# Shaping a nanobody against an Asl1-like glycosyl hydrolase

Our target was an Asl1-like glycosyl hydrolase catalytic domain-containing protein from Patellogastropoda, the true limpets. The site was built mostly of loops, with a few helical residues, and it mixed aromatic surfaces with acidic and basic patches.

Here is the target: MLRYVVLLLMTTSLHITLAKSSKKGVGICSSAFKCGDTWKFDGVAWWYDWRFDQGERKWAKCKGAARPGYIPMIFDGASANRATIPRDAKTVLGFNEPNWQNQANMTPRQAARVWRIVERKAGNRRLVSPAVGGCDVVPKRCFDWLGAFFRACRGCRVDFVAFHGYSCNANTIMSAIQQVHQRFNRKIWLTEFGCRHMPNEGATINFMKIILPKLERSPYVGGYAWFCHRQDANHGRTLPHTSLMYSNRPALNRVGRFYNNFAK

And here is the starting binder, a 119-residue nanobody: EVKLVESGGGLVQPGGSLRLSCAASGFTVSGYIIGWYRQTPGKQRDLVADIDFSGYAYYGDSVKGRFTISRDNTKNTVYLQMNSLKPEDTAVYYCARLEKKGPVFSLYWGQGTQVTVSS

Modelled complex:
Amino acid sequence: MLRYVVLLLMTTSLHITLAKSSKKGVGICSSAFKCGDTWKFDGVAWWYDWRFDQGERKWAKCKGAARPGYIPMIFDGASANRATIPRDAKTVLGFNEPNWQNQANMTPRQAARVWRIVERKAGNRRLVSPAVGGCDVVPKRCFDWLGAFFRACRGCRVDFVAFHGYSCNANTIMSAIQQVHQRFNRKIWLTEFGCRHMPNEGATINFMKIILPKLERSPYVGGYAWFCHRQDANHGRTLPHTSLMYSNRPALNRVGRFYNNFAK
Amino acid sequence: EVKLVESGGGLVQPGGSLRLSCAASGFTVSGYIIGWYRQTPGKQRDLVADIDFSGYAYYGDSVKGRFTISRDNTKNTVYLQMNSLKPEDTAVYYCARLEKKGPVFSLYWGQGTQVTVSS
Repeated sequence: MLRYVVLLLMTTSLHITLAKSSKKGVGICSSAFKCGDTWKFDGVAWWYDWRFDQGERKWAKCKGAARPGYIPMIFDGASANRATIPRDAKTVLGFNEPNWQNQANMTPRQAARVWRIVERKAGNRRLVSPAVGGCDVVPKRCFDWLGAFFRACRGCRVDFVAFHGYSCNANTIMSAIQQVHQRFNRKIWLTEFGCRHMPNEGATINFMKIILPKLERSPYVGGYAWFCHRQDANHGRTLPHTSLMYSNRPALNRVGRFYNNFAK
Repeated sequence: EVKLVESGGGLVQPGGSLRLSCAASGFTVSGYIIGWYRQTPGKQRDLVADIDFSGYAYYGDSVKGRFTISRDNTKNTVYLQMNSLKPEDTAVYYCARLEKKGPVFSLYWGQGTQVTVSS
């Protein structure tokens, strides 16, 4: 099995066999989920579905288990109270976009109070911070929200810092990763990323050719997950050409085959 | 209640200019990605431009260099300055707020304003 970082230079090809990625993950969007979908991603190290229980009644209807590598999330305060973390999970994701009204919607002080429940439920598992929205283009959003969170959560254990990035410029995302790492001295989990403005699948693949090697090589990155595995037609208008699977077939599309095969 | 109200549409000759306004209420525009979309009969609404949290603007290829999106946080309003208008810019223009609910993206739409470019 060959893995390599591709230098896209015309004159010299140095084919470096990458180790199988320990960082590459995928978001499984429950609104478009179909049975068997997680097994189509044999090239990722992990996956998540914004829940803590591998989900929903949809999973109960499926024959057979989901693939290994599930990372549970404690989405918000209500989830923290309900959560039972799967015994084999090694990592727990914190609250989703707490700085946004229609997401977890928590002030830093509220999040710090609930984080004690998160710590207890997670035990010795690795803890990923609340994932702040909008940090890639405005890193100050992470600085302010997480700064206040850490001040209110003195002595709290947070092993990694997460945020989301939807800039179509790979350097914008990579610069934000470096800045947030420098501010909080933790590796970054980019738990949602993609580009909102892709004109076609080829453009998405070109973006991946640029950003995926940077994420893999970066000493500041602990994990990353593409948003997302399958999108319905409504998502196709808001995130065109970013789906990894056909909407109506149990197969990876061009973009998904590229993503899945990178550093496999 | 969340509302987006577009204004500033109208009839203009080719080469002319219009400024569209999207007045928001029920939320603060600087906390969201706000975009302008346009629709001709029988077609889907296409992204014209959007502006993110930092004021960074994205433009569709057909309008880049001619249109400018901007945001005034004190008036809670997003603008689309349209210069060098062409007949193919004729459409209903919609303001939209990008919604995200967990892993689900969608758009919250205004009612639209007609722009007609004809001699």

Numbering runs sequentially along each chain and follows no antibody scheme. Every structure and outcome here came from computation rather than measurement. Each round made changes to the best design so far, which I'll call the incumbent.

## Round 1: I33N/L107N

The binder's Ile33, in CDR1, rested against target Arg196, and its Leu107, in CDR3, against target Thr238. The I33N/L107N variant was predicted to bind worse. It could not be placed reliably on the target. Losing hydrophobic contact may have been the cause, but we can't separate the two changes.

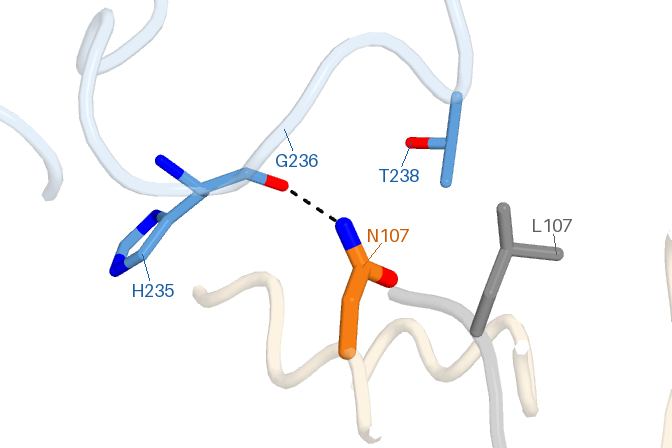
L107N near target His235, Gly236 and Thr238, with the old side chain gray, the new one orange and target residues blue. The close-ups each come from a single predicted structure, whose polar contacts are dashed; the text follows the consensus of the predictions, so the two can differ.

## Round 2: Y58N

Tyr58, in the binder's CDR2, lay against target His197. The model said Y58N left the interface about as strong, and the incumbent stayed. Asn58 only grazed target Arg196, while binder Tyr56 met target Val137 and binder Ile33 left Arg196. The ring seemed dispensable here.

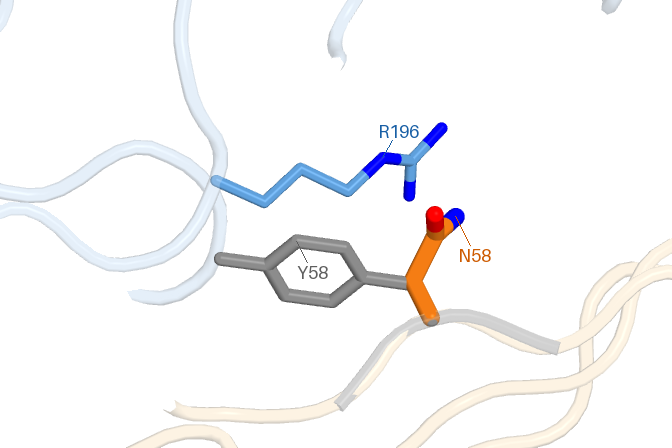
Y58N beside target Arg196, with the old binder laid onto the new pose.

## Round 3: D50K/F53Y/G102A

In CDR2, Asp50 formed a salt bridge with target Arg196 and a hydrogen bond to His197, while Phe53 touched target Trp100, Gly134 and Arg141. In CDR3, Gly102 made a backbone hydrogen bond to target Gln103. With D50K/F53Y/G102A, predicted affinity fell below the incumbent's. No trustworthy pose emerged. A lysine facing arginine could be repelled, though any of the three changes might have hurt.

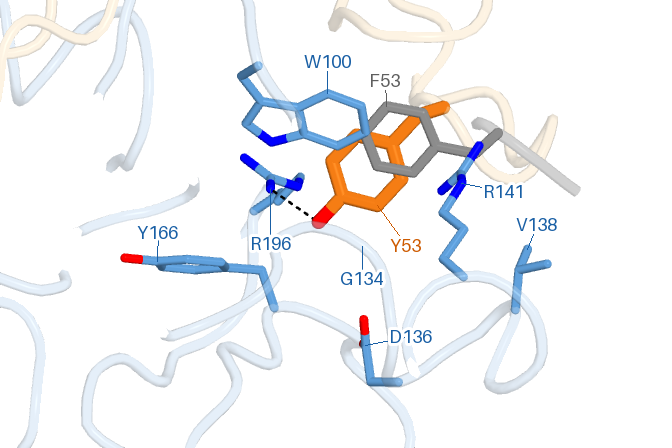
F53Y among target residues including Trp100, Gly134 and Arg141.

## Round 4: F105S

Phe105, in CDR3, nestled among target Phe227, His235 and Leu239, with a backbone hydrogen bond to His235. The modelled interaction suffered with F105S. The binder's position became uncertain, probably because serine is too small and polar to cover that largely hydrophobic patch.

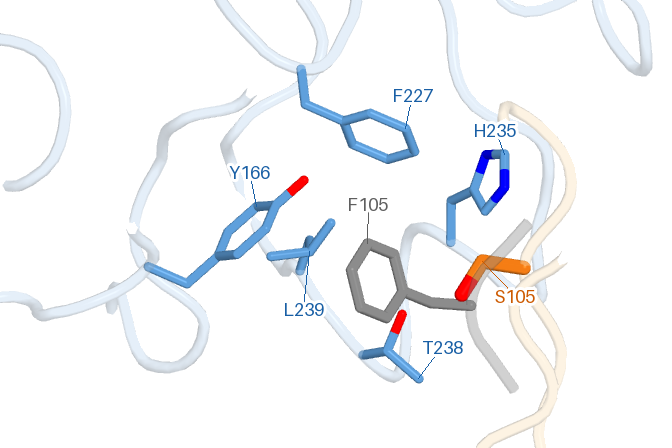
F105S with target Tyr166, Phe227, His235, Thr238 and Leu239.

## Round 5: K100R

Lys100, in CDR3, formed salt bridges with target Glu97 and Glu192, plus backbone hydrogen bonds to Asn102 and Gln103. The K100R variant was predicted to bind far better, and it became the incumbent.

Arginine kept the same partners. Elsewhere, binder Tyr37 and Lys101 reached target Arg237 and Phe75 respectively, binder Phe105 gained a backbone hydrogen bond to target Asn234, and binder Leu107 left target Thr238. Arginine's broad guanidinium group may have spanned the two carboxylates better and let the loop settle differently.

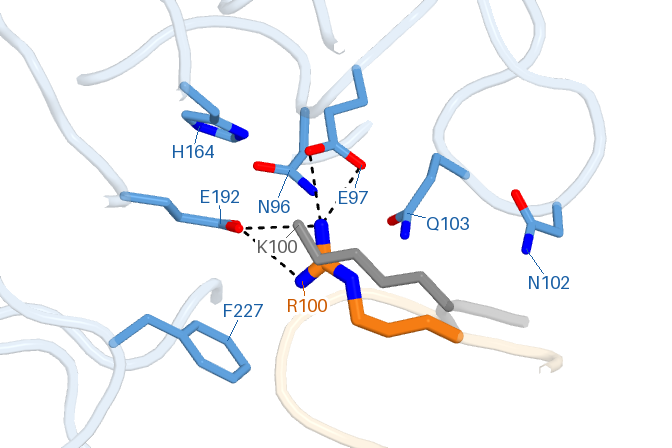
K100R with target residues including Glu97, Asn102, Gln103 and Glu192.

## Round 6: F105Y

The binder's Phe105 now touched target Phe227, Asn234, His235, Thr238 and Leu239. The model said F105Y strengthened the interface, so it was carried forward. Tyrosine kept the backbone bond to Asn234 and all those neighbours except Leu239, and binder Val104 met target Ser31. Its hydroxyl perhaps suited the patch's polar edge, although no new hydrogen bond appeared.

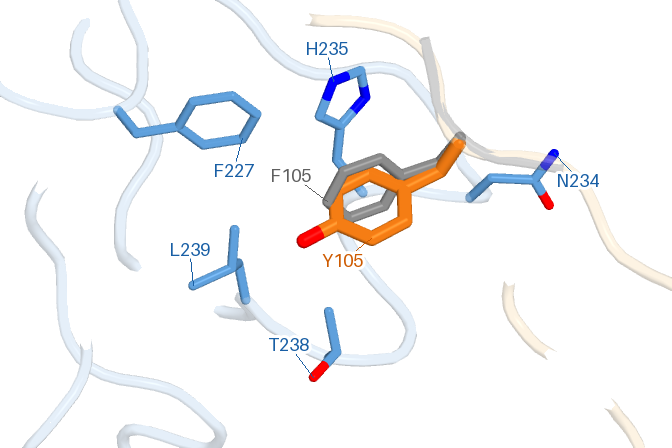
F105Y with target Phe227, Asn234, His235, Thr238 and Leu239.

## Round 7: R100K

The binder's Arg100 bridged target Glu97 and Glu192 and made backbone bonds to Asn102 and Gln103. With R100K, computed affinity dropped far below the incumbent's. Lysine retained those interactions and even touched target Phe227, while binder Asp50 lost its packing against target His197. The contacts hardly explained so large a loss, but together with round 5 it suggested that arginine's shape mattered beyond its charge.

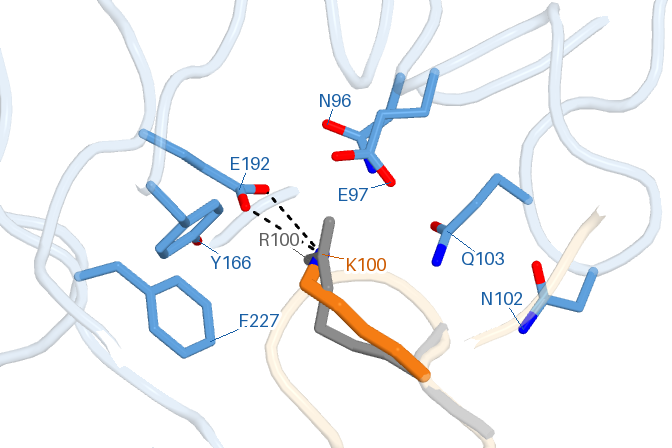
R100K with target residues including Glu97, Glu192 and Phe227.

## Round 8: G102A

The binder's Gly102 still made its backbone hydrogen bond to target Gln103. The predicted interaction suffered badly with G102A alone. The model found no dependable placement. Presumably the methyl group had no room, or the loop needed a backbone conformation that only glycine adopts easily.

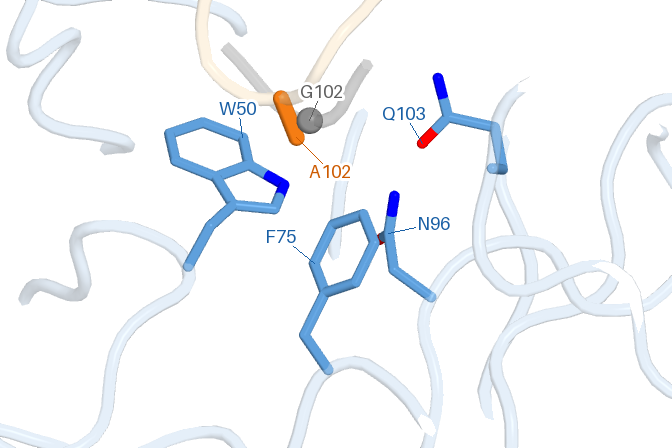
G102A with target Trp50, Phe75, Asn96 and Gln103.

## Round 9: Y58H

We return to binder Tyr58, which leaned on target His197. The Y58H variant was predicted to bind worse. His58 touched both Arg196 and His197, and binder Leu47 also reached His197, but binder Leu98 left target Thr238. Asparagine had been tolerated in an earlier background, and these contacts didn't explain why histidine wasn't.

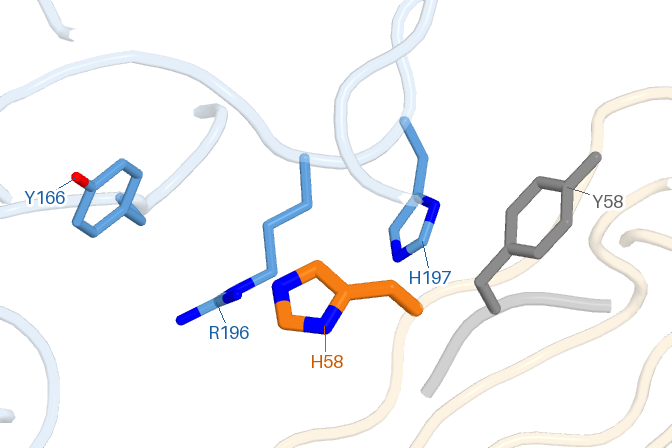
Y58H with target Tyr166, Arg196 and His197.

## Round 10: D52E

Asp52, in CDR2, sat against target Arg196 and formed a salt bridge with it. The model said D52E weakened the interface, so the incumbent stood. Glutamate kept the bridge but lost the packing, and binder Asp50 no longer pressed against target His197. The longer side chain may have fitted this arrangement less snugly.

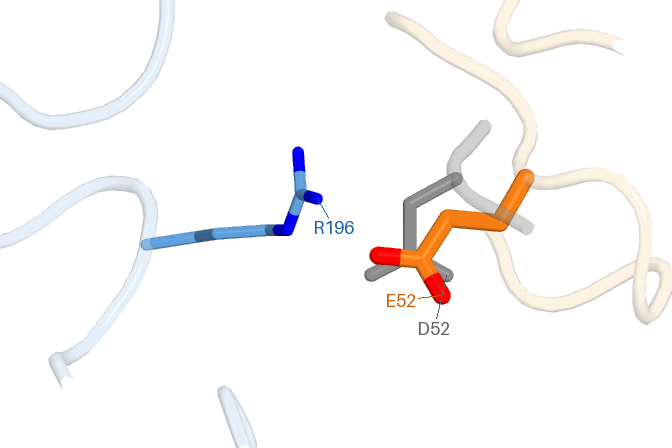
D52E beside target Arg196.

## Round 11: Y32F/F53M

Tyr32, in CDR1, touched target Asn102. Binder Phe53 lay against target Trp100 and made a backbone hydrogen bond to Arg141. With Y32F/F53M, predicted affinity improved over the incumbent, and both changes were kept. The contacts stayed the same. Flexible methionine might have fitted the tryptophan better, but this round couldn't assign the credit.

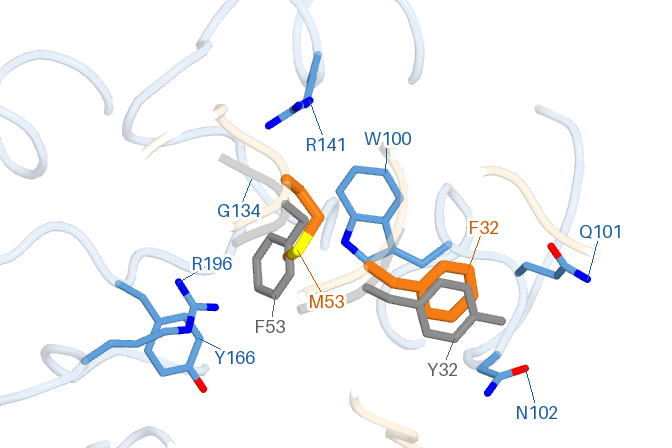
Y32F/F53M with target residues including Trp100, Asn102 and Arg141.

## Round 12: E99R

Glu99, in CDR3, only brushed target Asn102. The computed interaction benefited from E99R, giving us a new incumbent.

Arginine's own contact was just as light, so the effect was probably indirect. Binder Gly31 gained a backbone bond to target Asn102, and binder Leu47 met target His197. Binder Asp50 traded packing against His197 for a salt bridge with target Arg196, which lost its contact with binder Ile33 and its bridge to binder Asp52.

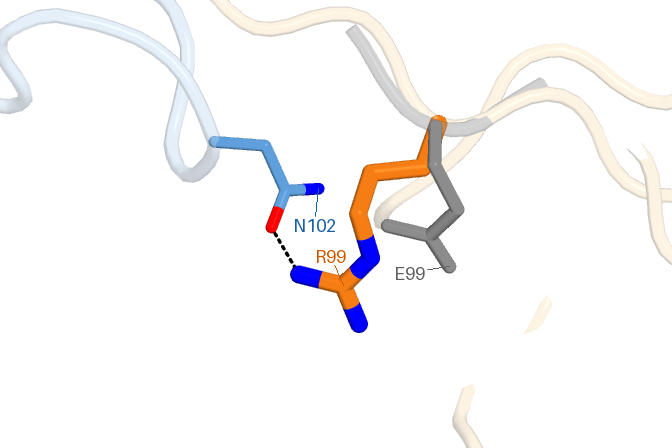
E99R beside target Asn102.

## Round 13: F32Y

The binder's Phe32 rested on target Asn102. The F32Y variant was predicted to bind about as well, and the incumbent kept phenylalanine. Tyrosine made the same contact. The hydroxyl apparently mattered little, which pointed to Met53 as the source of the gain in round 11, although the background had since changed.

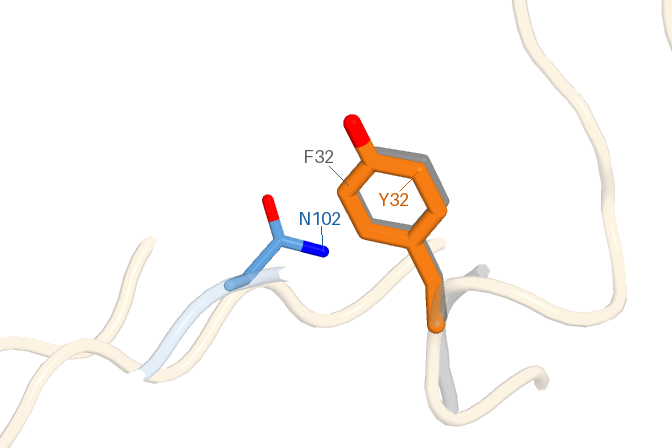
F32Y beside target Asn102.

## Round 14: G31K/D52E/S54E

Gly31, in CDR1, made a backbone bond to target Asn102. In CDR2, Asp52 now formed a salt bridge with target Arg141, and Ser54 hydrogen-bonded to that same arginine. The model said G31K/D52E/S54E strengthened the interface, and all three were kept.

Lys31 retained the backbone bond and added packing and a hydrogen bond with target Gln101. Both glutamates formed salt bridges with Arg141. Glu54 also lay against target Trp100 and Arg141 and hydrogen-bonded to target Asn99 and Trp100. D52E had hurt in round 10, so it may have suited its new partner better, or the other changes may have outweighed its cost.

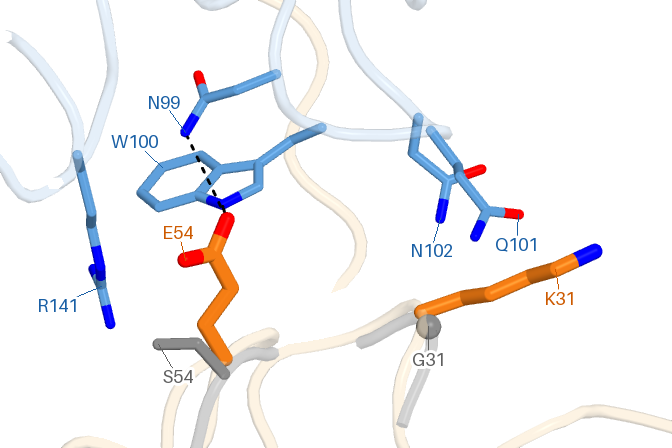
G31K/S54E with target Asn99, Trp100, Gln101, Asn102 and Arg141.

## What this target wants

The best design carried G31K/Y32F/D52E/F53M/S54E/E99R/K100R/F105Y. It was predicted to bind far better than the start, with a confidently modelled interface.

Here is its sequence: EVKLVESGGGLVQPGGSLRLSCAASGFTVSKFIIGWYRQTPGKQRDLVADIEMEGYAYYGDSVKGRFTISRDNTKNTVYLQMNSLKPEDTAVYYCARLRRKGPVYSLYWGQGTQVTVSS

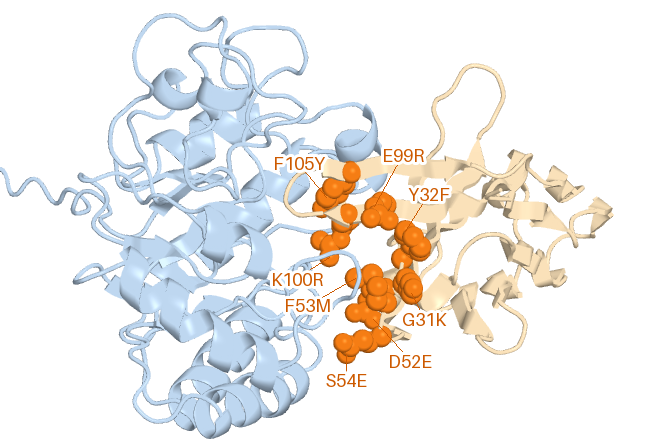
The final complex, with the target pale blue, the binder pale orange and side chains that differ from the start as orange spheres.

So what should you take away? In the binder's CDR3, the predictions most strongly favored arginine at 100, facing the target's acidic patch around Glu97, and glycine at 102, beside target Gln103. They also favored an aromatic ring at 105, preferably tyrosine, against target Phe227 and His235, and arginine over glutamate at 99.

In CDR2, the favored design met the target's arginines with acids: Asp50 faced Arg196, while Glu52 and Glu54 faced Arg141. Binder Met53 lay against target Trp100, and in CDR1, Lys31 reached target Gln101. Support for these choices came only from combined changes. Either phenylalanine or tyrosine served at binder position 32.

The predictions argued against lysine at 100, alanine at 102, serine at 105, histidine at 58, and paired asparagines at 33 and 107. They also disfavored lengthening Asp52 on its own while it faced target Arg196. Even where the charge already matched, the predicted fit depended on the side chain's shape.